# Fitting an antibody to UPF0235 protein DSZ28_01075

A lysine sits on one helix of UPF0235 protein DSZ28_01075, from Gammaproteobacteria, its long carbon stem ending in a positive charge. Around it lie leucines, an alanine, polar loops and a second helix. This protein is our target, and the binder is an antibody Fv. Every structure and binding effect here comes from computation, with nothing measured.

Target sequence: MTSLRIKVVPGASRSEIAGWLNDRLKVRVAAVPENGKANRAVEDLLSKALGISSRQVHITAGTQSPRKTVEIEGLSLLDIKNQLGANNT

Starting heavy and light chains: VH: EVQLVQSGAEVKKPGDSLKISCKGSGYGQRSILVGWVRQKPGKGLEWMGIIAIYFSHARYSPSSLGQVSISVDKSISTAYLQWSSLKASDTAMYYCARYGFFYSRDYFTLVLDYWGQGTLVTVSS VL: QSVLTQPPSVSAAPGQKVTISCSGSNSDTGDLVISWYQQLPETAPKLLIYEYNQRPSGIPDRFSGSKSGTSATLGITGLQTGDEADYYCGTDDDKDNEDVFGTGTKVTVL

Computed backbone of the complex, before any changes:
Amino acid sequence: MTSLRIKVVPGASRSEIAGWLNDRLKVRVAAVPENGKANRAVEDLLSKALGISSRQVHITAGTQSPRKTVEIEGLSLLDIKNQLGANNT
Amino acid sequence: EVQLVQSGAEVKKPGDSLKISCKGSGYGQRSILVGWVRQKPGKGLEWMGIIAIYFSHARYSPSSLGQVSISVDKSISTAYLQWSSLKASDTAMYYCARYGFFYSRDYFTLVLDYWGQGTLVTVSS
Amino acid sequence: QSVLTQPPSVSAAPGQKVTISCSGSNSDTGDLVISWYQQLPETAPKLLIYEYNQRPSGIPDRFSGSKSGTSATLGITGLQTGDEADYYCGTDDDKDNEDVFGTGTKVTVL
Repeated sequence: MTSLRIKVVPGASRSEIAGWLNDRLKVRVAAVPENGKANRAVEDLLSKALGISSRQVHITAGTQSPRKTVEIEGLSLLDIKNQLGANNT
Repeated sequence: EVQLVQSGAEVKKPGDSLKISCKGSGYGQRSILVGWVRQKPGKGLEWMGIIAIYFSHARYSPSSLGQVSISVDKSISTAYLQWSSLKASDTAMYYCARYGFFYSRDYFTLVLDYWGQGTLVTVSS
Repeated sequence: QSVLTQPPSVSAAPGQKVTISCSGSNSDTGDLVISWYQQLPETAPKLLIYEYNQRPSGIPDRFSGSKSGTSATLGITGLQTGDEADYYCGTDDDKDNEDVFGTGTKVTVL
């Protein structure tokens, strides 16, 4: 299990990985922030971007906050950073 | 522009090992997912699996799991498809393709938007 | 496992219209997002339509797509001999990440 800190912007015009601020990944999702829709959209986006099953991605903290913690099975933090473009240059 | 260049055609015998390659260019510094698709002679397209360029964990279709290995060398942006022991039923055209991230207001989808030229693998006695 | 079912073949004369259906399996298919691929003879497949009805750059507008209920449809108007190919629908349904492509439809220009 690897803990990833994220910041979520719900209700965006489209879903996307918006880059890194230090060790926190910025994520935009089109889903609105109601009834867990944004949380499920974040898990779906991350699993697709990483090429892993949605069952390997779980929001475990900050479910009601734009600042969330995601637990990811089967990948190291280095793998996640490499795949998701940890440099902002 | 995105390009996927695959290794050349192979003629093999049952029991041989084989590793074919798919080298990508033109991606930039973005997340890159590569899929493998096979097409047996006279048949349709069959998805085999997916791998991210920057790590070695692959996902497989049920028919491919335990039959082939998908791997990557991230230093040269190259994905591989590998058999330890080929069967005659492995005779097929093998394509690699890149997943594009496509989304609108309502959807977020992965779509195979750039394809390699294919590698023909022929396995016969 | 989801199966995307297409007619095995359709045909028409040059200048006419053909349509190709793509239907999901026995399971709930309401969430599928459908793309279409063209495979000309002896070539790699090419993305033709994504998200039911969106054309990538370079695809002429005589290729169109639509959704009706749980089915998707590809339309080809002004049929040309160069359109003779196999056409596949596809989806990225990641419930166990199993299927991507429909059964395929051969378009024959008479």

The lysine is target K48. Numbering runs sequentially along each chain, without a standard antibody scheme. Binder residues are marked heavy-chain or light-chain, and all changes are to the binder. Each step is compared with the current lead, the best design so far. At first that is the starting design, which has no reliable docked position.

## The CDR loops

Step 1 makes heavy-chain F108Y in CDR-H3, where the phenylalanine has no contacts we can assign. What does it do to the interaction?

Prediction: It loosens it. The added hydroxyl leaves the placement uncertain, so no contact explains the decline.

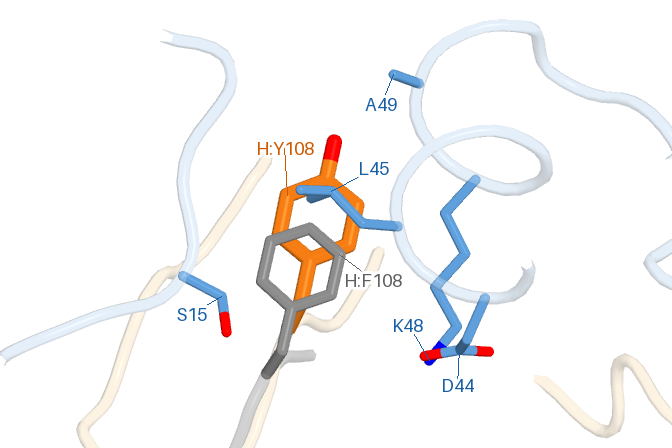
Heavy-chain F108Y near target L45 and K48, with the old side chain gray, the new one orange and target residues blue. The close-ups each come from a single predicted structure, whose polar contacts are dashed; only those that persist from model to model count as bonds in the text.

Step 2 pairs heavy-chain F108Y with Q29S in CDR-H1, another position without known contacts. Would this raise or lower binding?

Prediction: Lower it, most likely. The complex remains unsettled, and shortening the glutamine does not rescue the tyrosine variant.

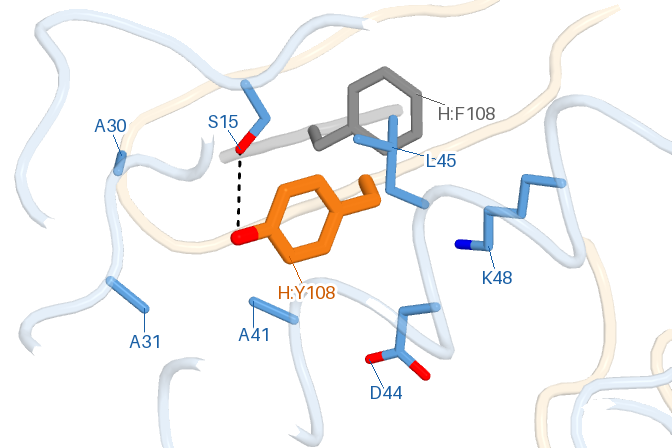
Heavy-chain F108Y with target S15, D44, L45 and K48.

Step 3 makes light-chain D92S and D94G in CDR-L3, replacing aspartates with no established partners. Is this a worse binder?

Prediction: Yes, it binds worse, still without a dependable position. Lost negative charge or a floppier loop could be responsible.

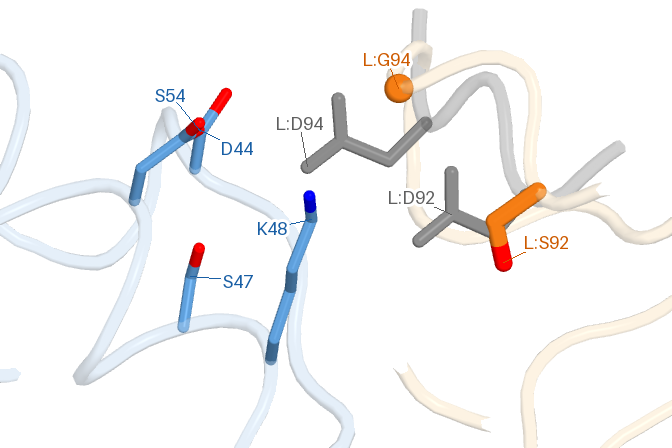
Light-chain D92S and D94G with target D44, S47, K48 and S54.

## The heavy-chain loops and the target's helices

Step 4 makes heavy-chain R30I in CDR-H1 and F55S in CDR-H2, neither of which has defined contacts yet. Would the antibody bind better or worse?

Prediction: Better, and the pair becomes the current lead. A credible complex appears, with heavy-chain I30 against target L84. Heavy-chain S55 rests on target D79 and hydrogen-bonds through its backbone to Q83. Isoleucine plausibly suits a leucine neighbour, and serine a polar patch, but neither change can claim the gain alone.

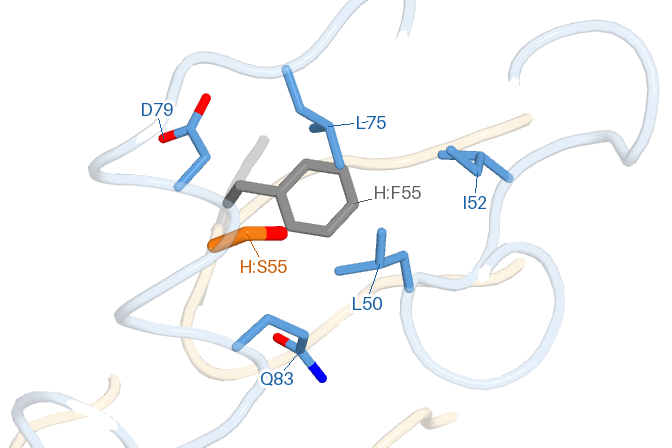
Heavy-chain F55S with target L75, D79 and Q83.

Step 5 combines heavy-chain F101D in CDR-H3 with light-chain T29S in CDR-L1. The phenylalanine lies against target A49, while the threonine has no lasting contact. Should you prioritize this pair?

Prediction: No, binding falls sharply, and the docking becomes unreliable. A carboxylate against alanine's methyl group is the likelier problem, though the changes are not separated.

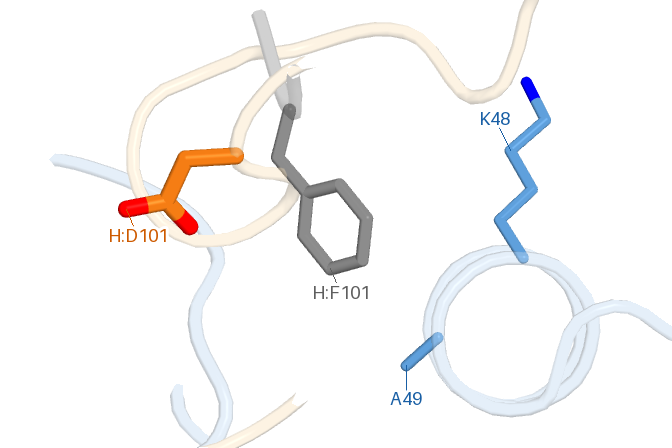
Heavy-chain F101D overlaid on the earlier complex, beside target K48 and A49.

Step 6 makes heavy-chain I30D and, in CDR-H2, A52K. The isoleucine touches target L84 and the alanine touches Q83. What happens to the interaction?

Prediction: It loosens greatly, leaving no trustworthy arrangement. Both changes put charge where a nonpolar side chain sat, and lysine adds length too. Either could disrupt the fit.

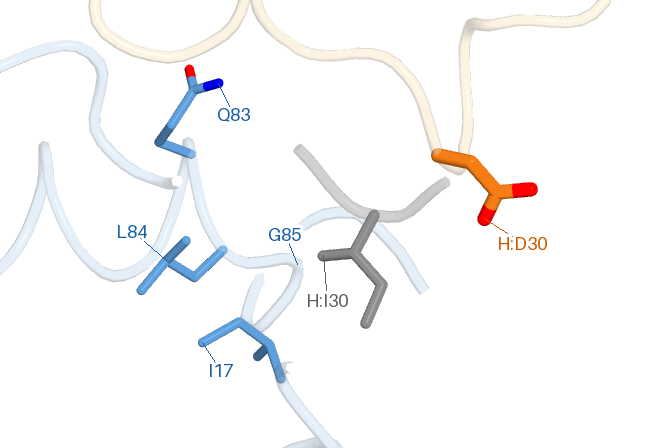
Heavy-chain I30D overlaid on the earlier complex, near target I17, L84 and G85.

## Around target K48, Q83 and L84

Step 7 makes heavy-chain F108I. The phenylalanine now lies against target S15, L45 and K48, with its backbone hydrogen-bonded to K48. Would you expect binding to rise or fall?

Prediction: Rise, most likely, and F108I joins the current lead. The isoleucine keeps S15, L45 and the hydrogen bond, while packing against K48 passes to heavy-chain F101. A compact aliphatic group may fit here more easily than a ring.

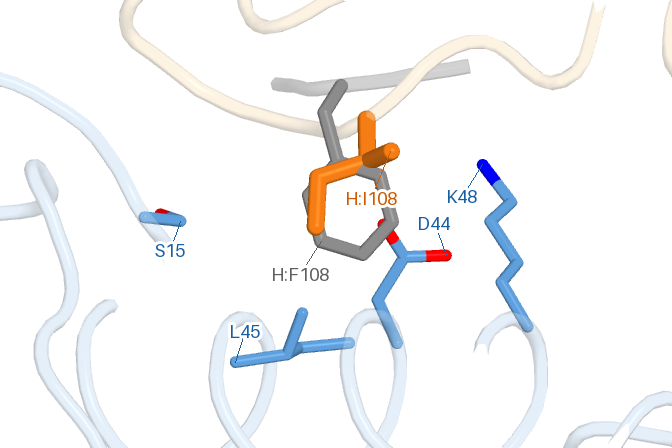
Heavy-chain F108I among target S15, D44, L45 and K48.

Step 8 makes heavy-chain I53F in CDR-H2 and L110Y in CDR-H3. The isoleucine only grazes target Q83, and the leucine leans on K48. Is the result a worse binder?

Prediction: Yes, it binds worse. Both rings retain those contacts, and heavy-chain L33 also reaches target A49. The contacts do not explain the loss, though added bulk might.

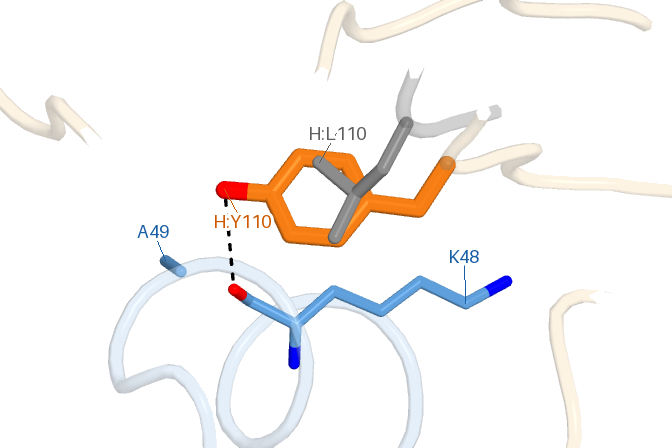
Heavy-chain L110Y beside target K48 and A49.

Step 9 makes heavy-chain F101I, replacing a ring that touches target K48 and A49. Would binding be better or worse?

Prediction: Neither, it should be similar, so the current lead stays. The isoleucine keeps only A49, while heavy-chain Y103 gains target L45, perhaps an even trade.

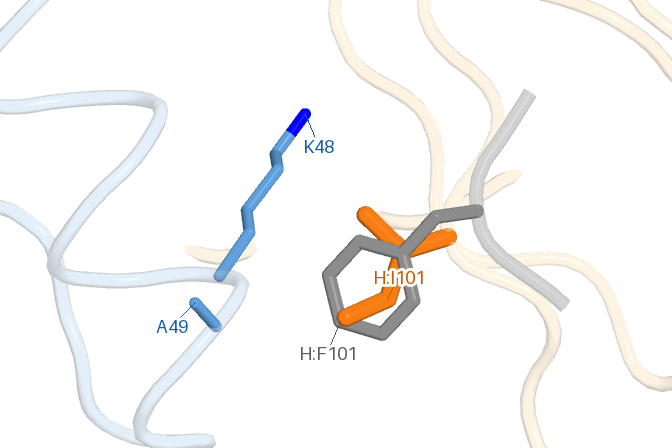
Heavy-chain F101I beside target K48 and A49.

Step 10 makes heavy-chain F101M, replacing the same ring against target K48 and A49. Does it deserve priority?

Prediction: Not particularly, since binding is about unchanged. Methionine reaches both residues, suggesting that this spot needs nonpolar surface but not aromaticity.

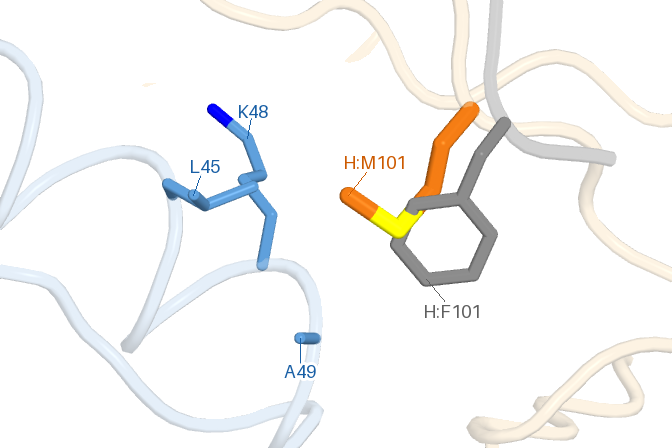
Heavy-chain F101M near target L45, K48 and A49.

Step 11 makes heavy-chain I30T at the contact with target L84. What does it do to the interaction?

Prediction: Nothing notable, as the interaction holds. Threonine still meets L84, probably because it shares isoleucine's branched shape and offers a methyl group. The current lead keeps isoleucine.

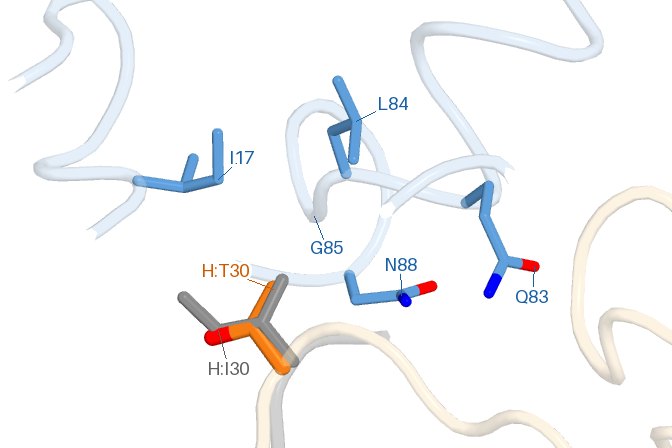
Heavy-chain I30T near target I17, Q83, L84 and G85.

Step 12 makes heavy-chain I108V, trimming a residue that touches target S15 and L45 and hydrogen-bonds through its backbone to K48. Would this raise or lower binding?

Prediction: Neither, most likely, so it is not adopted. Valine keeps L45 and the hydrogen bond, exchanging S15 for packing on K48. Either branched aliphatic residue seems to serve.

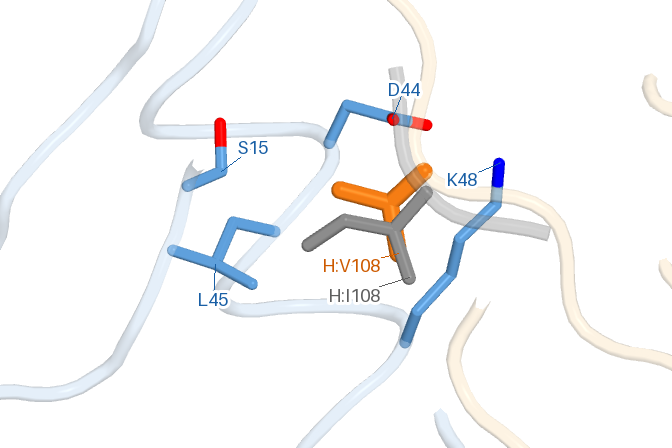
Heavy-chain I108V among target S15, L45 and K48.

## Target A49 and the loop beyond it

Step 13 makes heavy-chain S31T in CDR-H1 and R59G in CDR-H2. The serine nestles against target A49 and hydrogen-bonds to its backbone and to Q83. The arginine lies on target I52. Is this a worse binder?

Prediction: Yes, it binds much worse and no longer docks convincingly. Threonine's methyl may crowd a close fit, or glycine may strip away support for I52. The pair cannot tell us which.

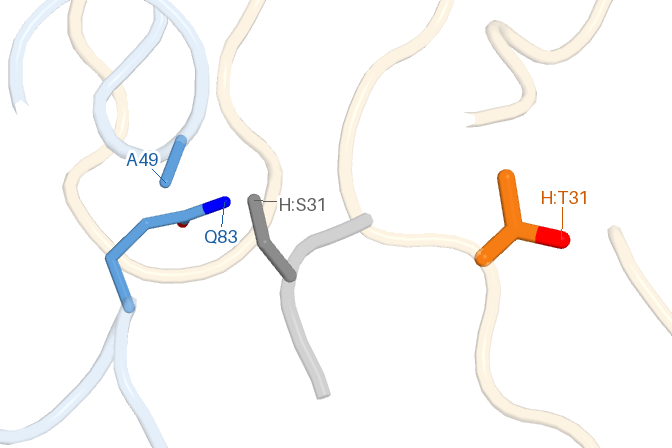
Heavy-chain S31T overlaid on the earlier complex, by target A49 and Q83.

Step 14 makes heavy-chain L33Y in CDR-H1, where leucine sits against target G51. Would the antibody bind better or worse?

Prediction: Far worse, apparently, with no reliable placement. Glycine has no side chain, so the leucine approaches the target's backbone directly. There is probably too little room for a long, rigid tyrosine.

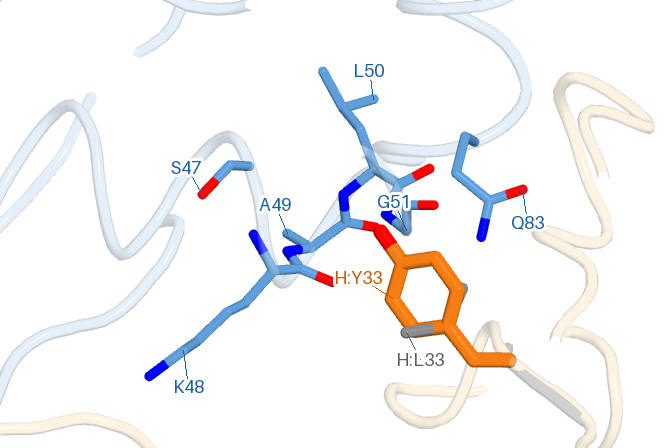
Heavy-chain L33Y overlaid on the earlier complex, near target A49, L50 and G51.

## CDR-L3 and the neighbouring heavy-chain loops

Step 15 makes light-chain D99T in CDR-L3, where the aspartate has no persistent target contact. Should you prioritize it?

Prediction: Yes, binding rises, and it enters the current lead. The threonine makes no steady contact either, but the backbone of light-chain K95 gains hydrogen bonds to target S53 and S54. The effect looks indirect, perhaps a resettling of this acidic loop once a charge is removed.

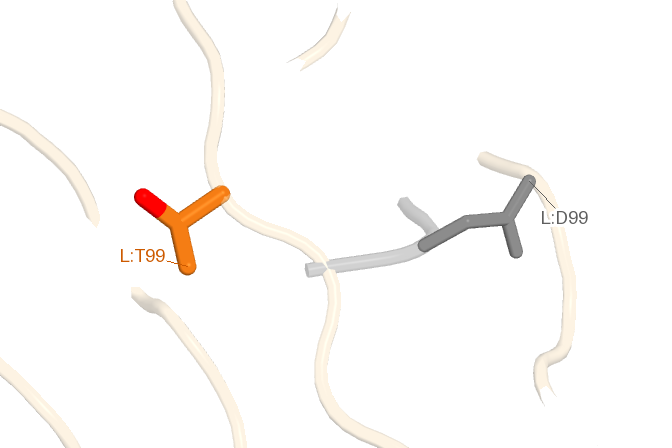
Light-chain D99T, with the old binder overlaid on the new complex and no target residue near enough to draw.

Step 16 returns to heavy-chain F101I, now alongside light-chain T99. The phenylalanine still touches target K48 and A49. What does the change do to the interaction here?

Prediction: It tightens it, and is carried forward. The isoleucine again keeps only A49. Heavy-chain Y103 gains target E16 and L45, and light-chain D92 forms a salt bridge with K48, while the backbone of heavy-chain I108 loses its hydrogen bond to that lysine. Removing the ring may let K48 turn toward the light chain. Since the same change was neutral in step 9, its value seems to depend on the reshaped CDR-L3.

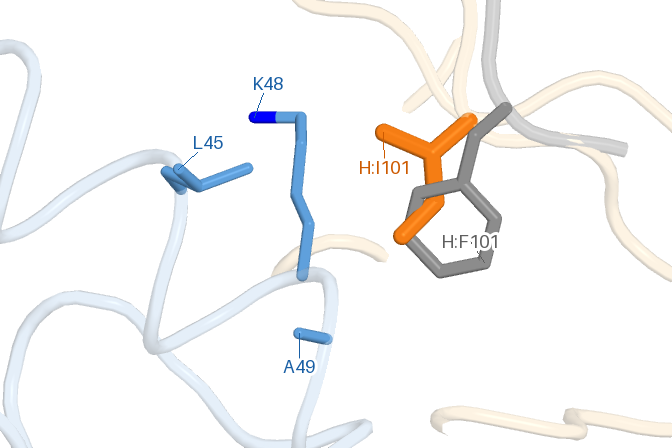
Heavy-chain F101I near target L45, K48 and A49.

Step 17 makes heavy-chain I53F alone, at the glancing contact with target Q83. Would you expect higher or lower binding?

Prediction: Neither, and the current lead stays. The ring also just brushes Q83, while heavy-chain L33 loses target G51. This points toward heavy-chain L110Y as the liability in step 8, although the background differs.

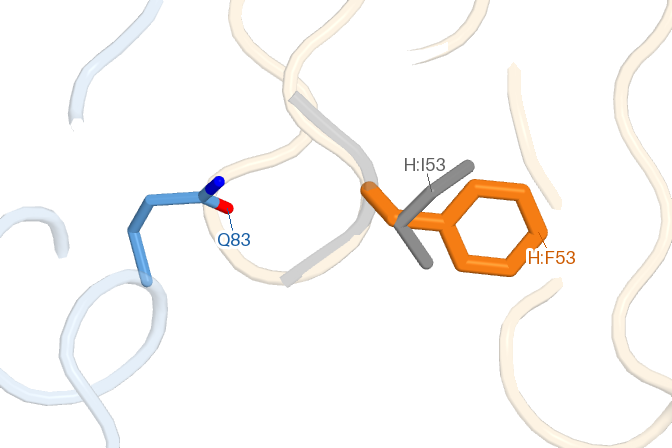
Heavy-chain I53F beside target Q83.

Step 18 makes heavy-chain R59H and, in CDR-H3, Y103L. The arginine lies along target I52 and S53, and the tyrosine covers S15, E16 and L45. Is this a worse binder?

Prediction: Yes, it binds far worse. The leucine keeps the tyrosine's partners, but the histidine has no stable contact. Heavy-chain H57 picks up target I52, and heavy-chain S31 exchanges its backbone-to-backbone bond with target Q83 for side-chain bonds to A49 and Q83. Heavy-chain I30 loses target G85, and light-chain K95 loses R55. Losing arginine's reach may shift the whole interface, but Y103L could share the blame.

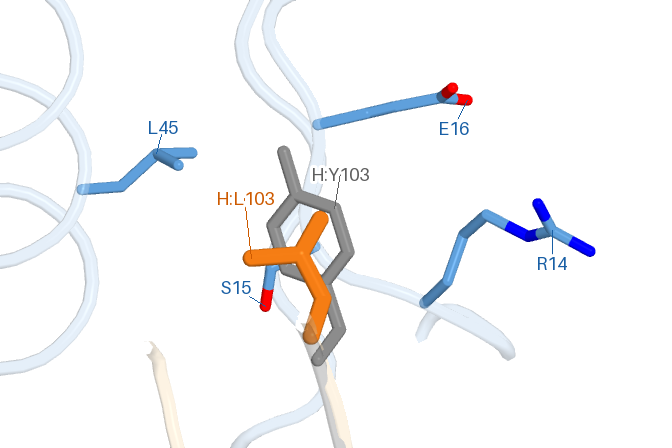
Heavy-chain Y103L with target R14, S15, E16 and L45.

## The assembled interface

The best design is the one from step 16, carrying heavy-chain R30I, F55S, F101I and F108I with light-chain D99T. It has a confidently modelled interface and is predicted to bind far better than the start.

Final sequences: VH: EVQLVQSGAEVKKPGDSLKISCKGSGYGQISILVGWVRQKPGKGLEWMGIIAIYSSHARYSPSSLGQVSISVDKSISTAYLQWSSLKASDTAMYYCARYGIFYSRDYITLVLDYWGQGTLVTVSS VL: QSVLTQPPSVSAAPGQKVTISCSGSNSDTGDLVISWYQQLPETAPKLLIYEYNQRPSGIPDRFSGSKSGTSATLGITGLQTGDEADYYCGTDDDKDNETVFGTGTKVTVL

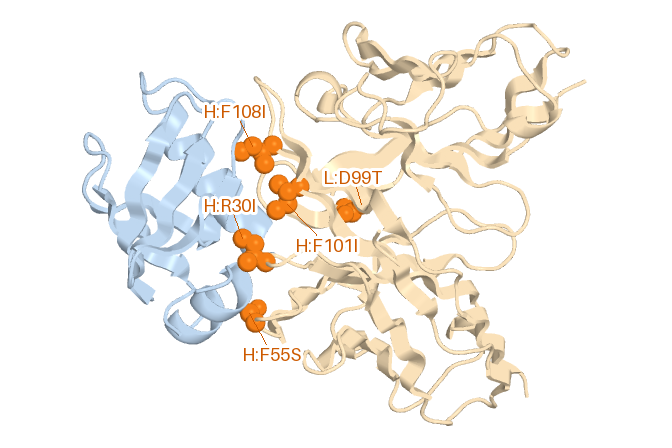
The final complex, with the target pale blue, the binder pale orange and side chains that differ from the start as orange spheres.

What does this target want? Around its L45, K48 and A49, the predictions favor modest nonpolar side chains: isoleucine or valine at heavy-chain 108, isoleucine at 101 and leucine at 110. Heavy-chain Y103 extends this patch to target S15 and E16.

They also favor polar partners from CDR-L3. Light-chain D92 pairs with the charge of target K48, and light-chain D96 with R55. Light-chain N97 hydrogen-bonds to target S47, K48 and the backbone of I52, while the backbone of light-chain K95 engages S53 and S54. Threonine is preferred to aspartate at light-chain 99, apparently to support that loop.

Near target Q83 and L84, the favored design has a branched, uncharged residue at heavy-chain 30 and small ones at 31, 52 and 55. Backbone hydrogen bonds from heavy-chain S31, I32, Y54 and S55 hold Q83, leaving heavy-chain 53 free to take isoleucine or phenylalanine.

The clearest predicted warning is against tyrosine at heavy-chain 33, facing target G51. Paired changes give less certain grounds to avoid charge at heavy-chain 30, 52 and 101, a ring at 110, and the loss of heavy-chain R59, whose long side chain lies across target I52 and S53.